Researcher: The target is a lipocalin-like domain-containing protein from Bacilli: MVLKSDLNLLNWTETEPVHSIAQATAEYSIEGEFNGILHSNYTIFYSEYNKEDIHKSTSTFIGYSFFESSDSKLVDSMFFEEKGIFAEGVTSGELKSKMANGNYFLEQGKMIITIEKKNS

The starting design is a 69-residue minibinder: MSDEEEKEEIREEIEEVLKELKERMGEEKSEEFVEFAESLFSDPNTSVQEMRAFLQILKIALRVARRRS

Backbone model:
Amino acid sequence: MVLKSDLNLLNWTETEPVHSIAQATAEYSIEGEFNGILHSNYTIFYSEYNKEDIHKSTSTFIGYSFFESSDSKLVDSMFFEEKGIFAEGVTSGELKSKMANGNYFLEQGKMIITIEKKNS
Amino acid sequence: MSDEEEKEEIREEIEEVLKELKERMGEEKSEEFVEFAESLFSDPNTSVQEMRAFLQILKIALRVARRRS
Repeated sequence: MVLKSDLNLLNWTETEPVHSIAQATAEYSIEGEFNGILHSNYTIFYSEYNKEDIHKSTSTFIGYSFFESSDSKLVDSMFFEEKGIFAEGVTSGELKSKMANGNYFLEQGKMIITIEKKNS
Repeated sequence: MSDEEEKEEIREEIEEVLKELKERMGEEKSEEFVEFAESLFSDPNTSVQEMRAFLQILKIALRVARRRS
């Protein structure tokens, strides 16, 4: 069963890149079929960096996340590894955990996140 | 400070956080964190930055666990 929610950026803090590598901390709200806060820490590898125009920046990233669930009966809190791509102002990514797999992507101008629980 | 010395300090901090996390959420719920930490420690290619990122996420998980206990 796949659950779908909106993913909304609440906070982003990023270091200035050193040798095209930056570190970032993010918080997102997740609202929809599952609900809570996603806390993420990323390492970002820029292939193109433009501080003044983010649409000209291109990167890949890896990281770790903790989903803080607001309703444990529906979906419990869990830890994820993340990886993804930022290009042309758009982010997409994959989330992997022992308990679930997920991804997020832009759909009709909104960021959408989905998860599917592994093994019942 | 060398990367190896910094990794050792971060590893010790991760272990302290994991100890309390186990106490608060129990062995079963903490298992994923413990197993992942072990994989990070055993991989010589793990960077200091990766260990810091994991530690920060563990601290958030611990904060949540403290509120529930």

Where do they meet?

Modeller: The structures and changes in binding here are all computed, not measured. Binder helices 2 and 3 lie across the target's strands, covering its aromatic Tyr64, Phe66 and Phe79. Around these, the target presents His39, Asn41, Glu68 and Glu81 on strands, and Asp76 and Lys98 on loops.

Researcher: In the model, does M25R tighten or loosen the complex?

Modeller: It tightens the modelled complex, so this mutant becomes the working design. Met25, in binder helix 1, has no lasting target contact, whereas arginine grazes the target's Phe66 and Ser77. Binder Glu32 also gains a hydrogen bond to the backbone of target Phe79, so the benefit may be partly indirect.

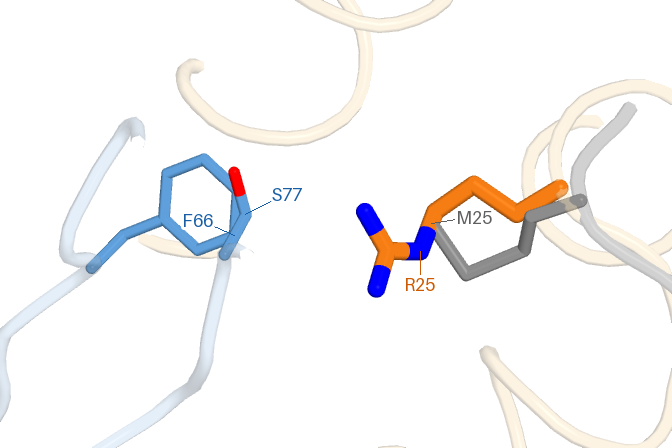
M25R beside target Phe66 and Ser77, with the old side chain gray, the new one orange and target residues blue. Throughout, dashed lines are the polar contacts of just the one model drawn; the text counts only contacts that most of the models share.

Researcher: Which direction does binding move with F33L?

Modeller: Sharply downward, in the prediction. Phe33, in binder helix 2, rests against target Phe66 and Phe79, but leucine reaches only Phe79. Binder Glu32 and Phe36 also lose their hold on Phe79. The ring probably both spans the aromatic patch and seats its neighbours, and it stays.

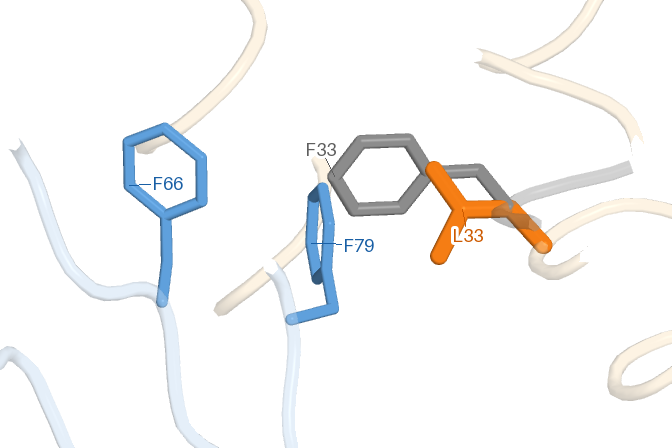
F33L with target Phe66 and Phe79.

Researcher: Evaluate R67Y: better binder, worse binder, or equivalent?

Modeller: Equivalent, as computed, so it is not adopted. Arg67, in binder helix 3, forms a salt bridge with target Glu68, while tyrosine finds no stable partner. That bridge seems to contribute little.

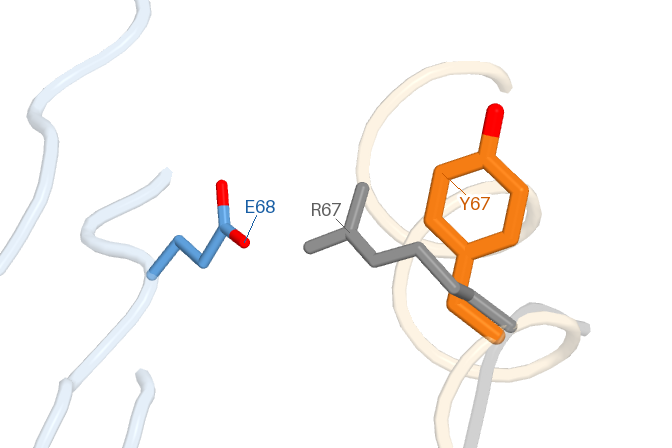
R67Y with target Glu68.

Researcher: Tell me plainly whether E31A helps or harms binding.

Modeller: Neither, really, in the model. Glu31, in binder helix 2, pairs with target Lys98, which alanine only brushes. Binder Glu35 also pairs with that lysine in the starting design, which may make the loss affordable. The working design keeps Glu31.

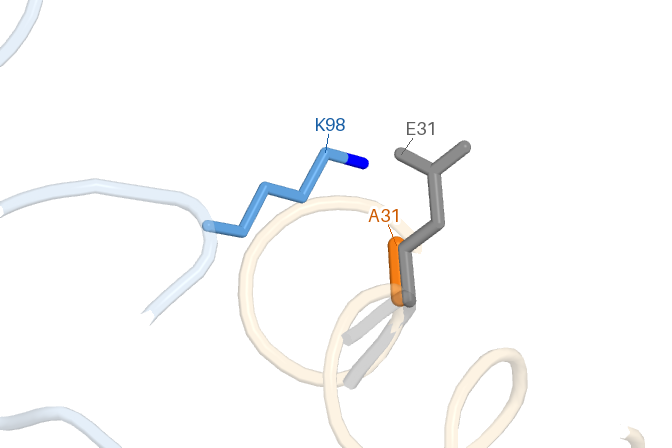
E31A with target Lys98.

Researcher: Does E32L weaken binding?

Modeller: Yes, it is predicted to, and it is dropped. Glu32, in binder helix 2, lies against target Phe79 and Lys98 and hydrogen-bonds to the Phe79 backbone. Leucine's side chain cannot make that bond, and it settles against target Phe79, Phe80 and Glu81. The binder shifts, gaining a salt bridge from its Arg68 to target Asp76 but losing the one from its Glu35 to target Lys98. A polar residue here may help position the helix.

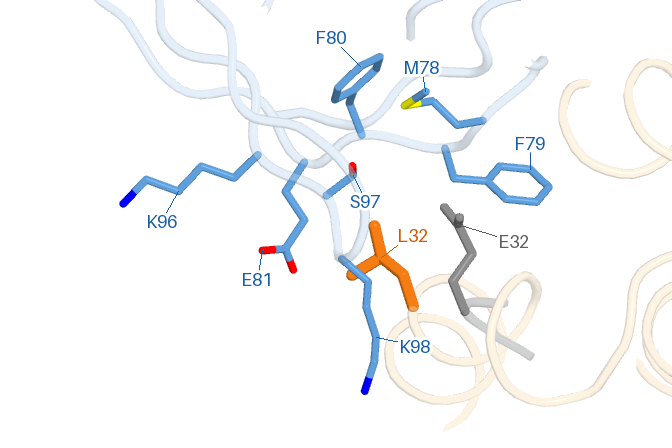
E32L with target Phe79, Phe80, Glu81, Lys98 and their neighbours.

Researcher: I only have budget for mutants that improve binding. Does F36V qualify?

Modeller: It qualifies; predicted binding goes up, and F36V joins M25R in the working design. In binder helix 2, valine meets the same target Tyr64, Phe79 and Glu81 as phenylalanine. Binder Glu32 moves its hydrogen bond from the backbone of target Phe79 to that of Lys98 and gains contact with target Ser97, though it also nears the like-charged Glu81. Perhaps the smaller side chain lets the helix sit more comfortably.

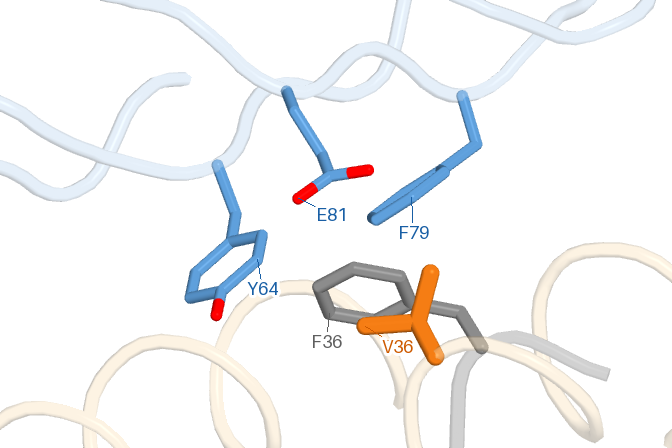
F36V with target Tyr64, Phe79 and Glu81.

Researcher: Does V64R make the modelled complex tighter or looser?

Modeller: Looser, by prediction, so valine stays. Val64, in binder helix 3, sits against target Phe66 and Glu68. Arginine keeps those contacts and adds a salt bridge to Glu68 and a hydrogen bond to the backbone of target Ser69. The contacts don't explain the loss, though confining a flexible, charged side chain may cost more than the new bonds repay.

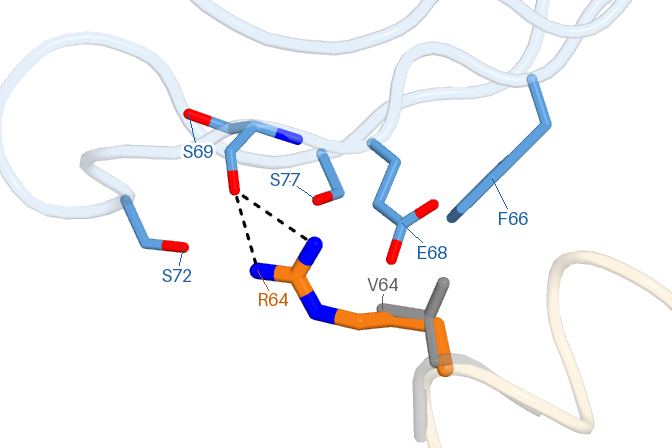
V64R with target Phe66, Glu68, Ser69, Ser72 and Ser77.

Researcher: Which way does binding go with F54I?

Modeller: Steeply downward in the model, so Phe54 remains. Both side chains, in binder helix 3, contact target Tyr64 and Phe79, so the partners alone don't account for it. A flat ring plausibly fits those aromatics in a way that branched isoleucine cannot.

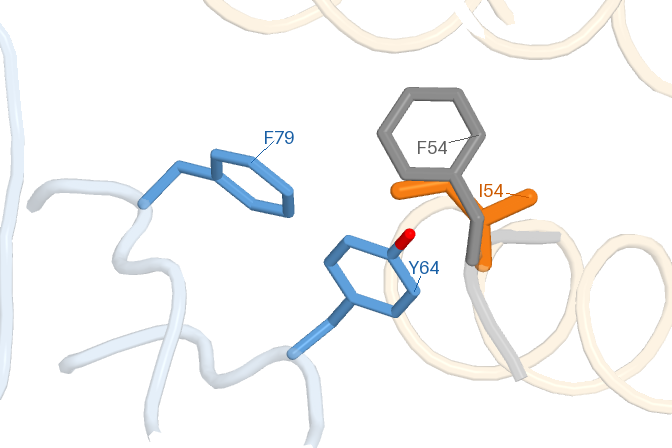
F54I with target Tyr64 and Phe79.

Researcher: Is the I10L mutant better, worse or equivalent?

Modeller: Equivalent in predicted binding, and not carried forward. Neither side chain at this position in binder helix 1 makes sustained contact with the target.

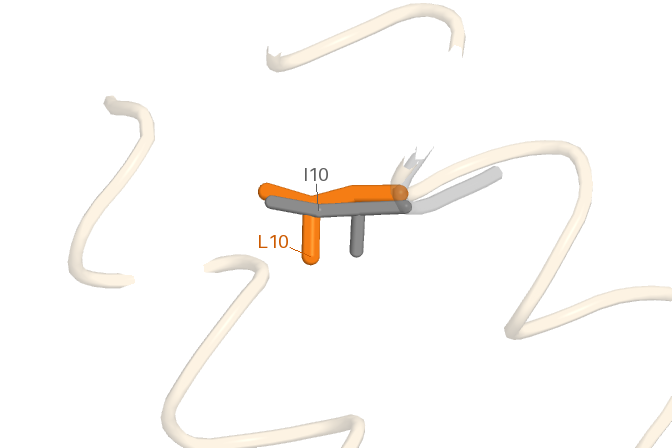
I10L, with no target residue near enough to draw.

Researcher: Does A53M help or harm?

Modeller: Neither, as modelled, so alanine stays. Ala53, in binder helix 3, only skims target Asn41 and Tyr64. Methionine lies against both, plus target Tyr42 and Gly63, and its backbone hydrogen-bonds to Asn41. However, binder Glu50 loses contact with target Tyr64, and binder Ile57 with target Phe66. The gains and losses may cancel.

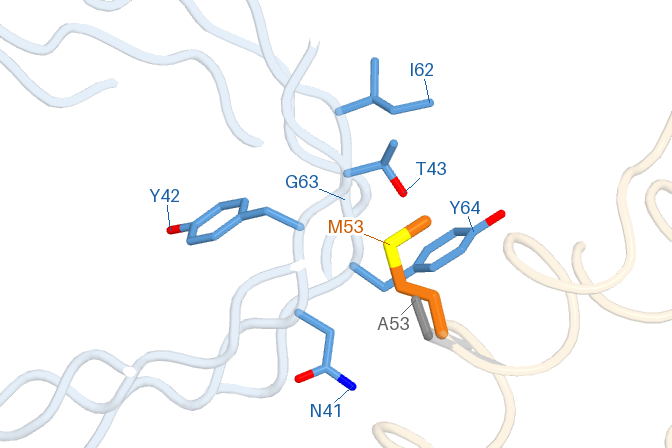
A53M with target Asn41, Tyr42, Gly63, Tyr64 and their neighbours.

Researcher: Does R67K weaken binding?

Modeller: No, predicted binding looks unaffected, and the binder keeps Arg67. Lysine preserves the charge, but the salt bridge to target Glu68 fades to a glancing contact. As with tyrosine, the bridge appears dispensable.

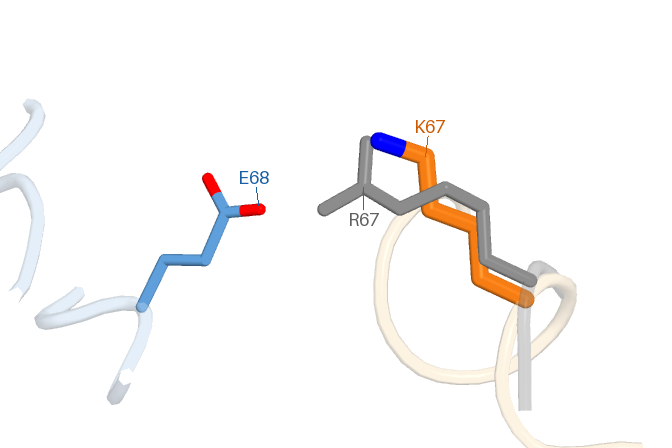
R67K with target Glu68.

Researcher: Does F54Y earn a place in a budget reserved for improvements?

Modeller: It doesn't; computed binding is flat. Tyrosine keeps phenylalanine's contacts with target Tyr64 and Phe79. Elsewhere, binder Leu40 and Ala53 gain contacts while binder Ile57 loses target Phe66. Set beside isoleucine, this suggests that the aromatic ring is what matters at position 54.

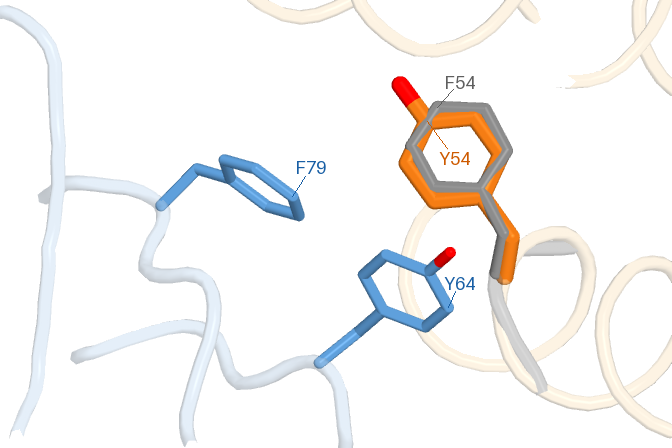
F54Y with target Tyr64 and Phe79.

Researcher: In the model, does L40F tighten or loosen the complex?

Modeller: It loosens the modelled complex and is left out. Leu40, in binder helix 2, just reaches target Tyr64. Phenylalanine engages it more fully, but binder Val36 loses its own contact with that tyrosine. The larger ring may crowd out a useful neighbour.

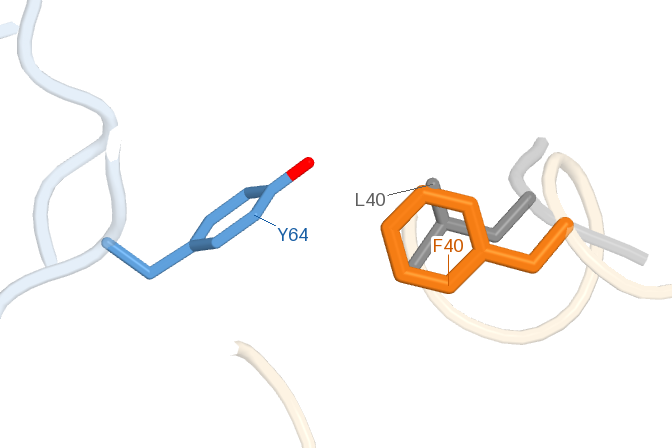
L40F with target Tyr64.

Researcher: Which direction does binding move with E32D+S39R+R68T?

Modeller: Upward, in the prediction, and all three enter the working design. In binder helix 2, Asp32 retains glutamate's contacts with target Phe79, Ser97 and Lys98, including the hydrogen bond to the Lys98 backbone, but its shorter side chain no longer brings a negative charge close to target Glu81. In the same helix, Arg39 forms a salt bridge with Glu81, where serine has no regular partner. In helix 3, Thr68 gives up arginine's bridge to target Asp76 without replacing it, and binder Glu31 also loses its bridge to Lys98. Better charge matching around Glu81 is a plausible reason, but no single mutation can be credited.

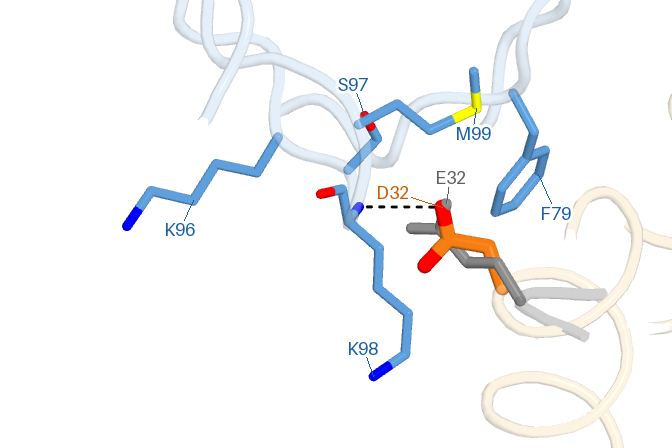
E32D with target Phe79, Lys96, Ser97, Lys98 and Met99.

Researcher: Evaluate E50D: better, worse or equivalent?

Modeller: Equivalent, by computation, so it is not kept. Glu50, in binder helix 3, leans on target Tyr64 and hydrogen-bonds to it. The shorter aspartate hardly reaches that ring, but binder Ala53 gains contact with it, possibly compensating.

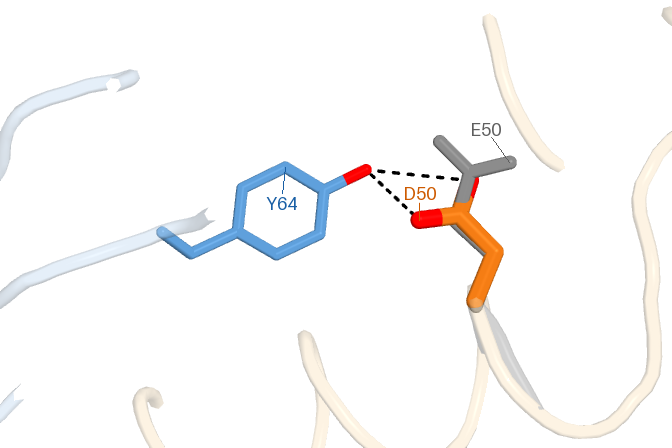
E50D with target Tyr64.

Researcher: Plainly, does E50Q help or harm?

Modeller: Neither, in the model, and binder Glu50 stays. Glutamine has glutamate's length without its charge, yet it too keeps only a faint contact with target Tyr64, while binder Ala53 again meets the ring. The hydrogen bond seems optional.

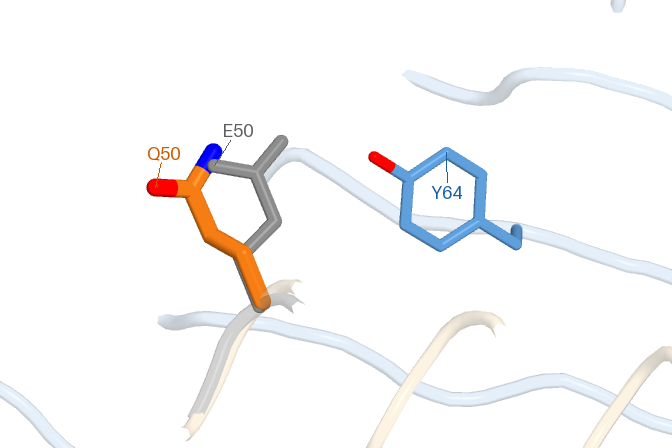
E50Q with target Tyr64.

Researcher: Does I57L weaken binding?

Modeller: Yes, predicted binding falls, so isoleucine is retained. Ile57, in binder helix 3, nestles among target His39, Ser40, Asn41, Tyr64, Ser65 and Phe79. Leucine gains target Phe66 but loses Ser40 and Asn41. The two side chains are the same size, so the placement of the branch probably decides the fit.

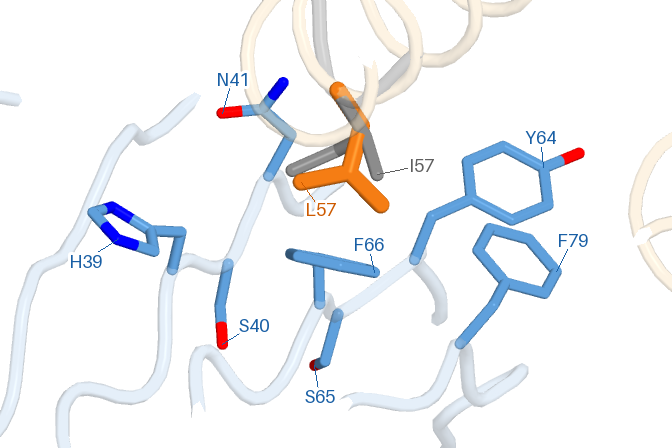
I57L with target His39, Ser40, Asn41, Tyr64, Ser65, Phe66 and Phe79.

Researcher: Which design comes out best overall?

Modeller: The one carrying M25R+E32D+F36V+S39R+R68T, which is predicted to bind far better than the start, with a confidently modelled interface. Its sequence is: MSDEEEKEEIREEIEEVLKELKERRGEEKSEDFVEVAERLFSDPNTSVQEMRAFLQILKIALRVARRTS

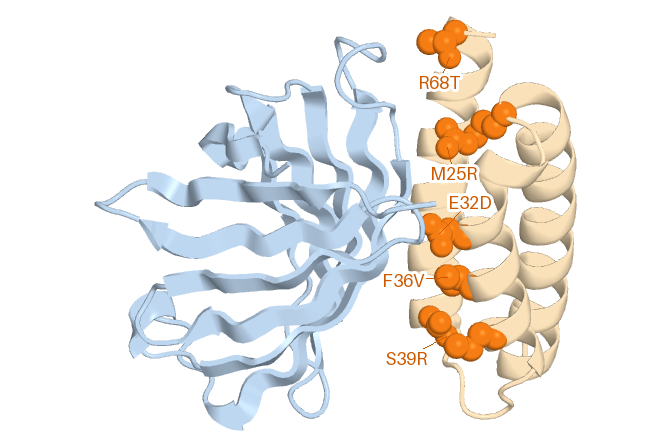
The final complex, with the target pale blue, the binder pale orange and side chains that differ from the start as orange spheres.

Researcher: What does this target want from a binder?

Modeller: The predictions favor a well-fitted hydrophobic face over the target's Tyr64, Phe66 and Phe79. On the binder, that means phenylalanine at 33, phenylalanine or tyrosine at 54, and isoleucine at 57. Compact valine is preferred to phenylalanine at 36 and to arginine at 64.

Around that face, they favor arginine at binder position 25 and an acidic residue at 32 that can hydrogen-bond to the target's backbone. Binder Asp32, Arg39 and Thr68 are favored as a set, possibly because the first two suit target Glu81. The polar contacts from binder positions 31, 50 and 67 can each be given up with little predicted effect.

Above all, the predictions argue against trading the binder's rings at 33 and 54 for branched aliphatic side chains. They also disfavor leucine at 32 or 57 and phenylalanine at 40. Added contacts alone do not ensure better predicted binding here, and fit to the aromatic patch appears to matter more.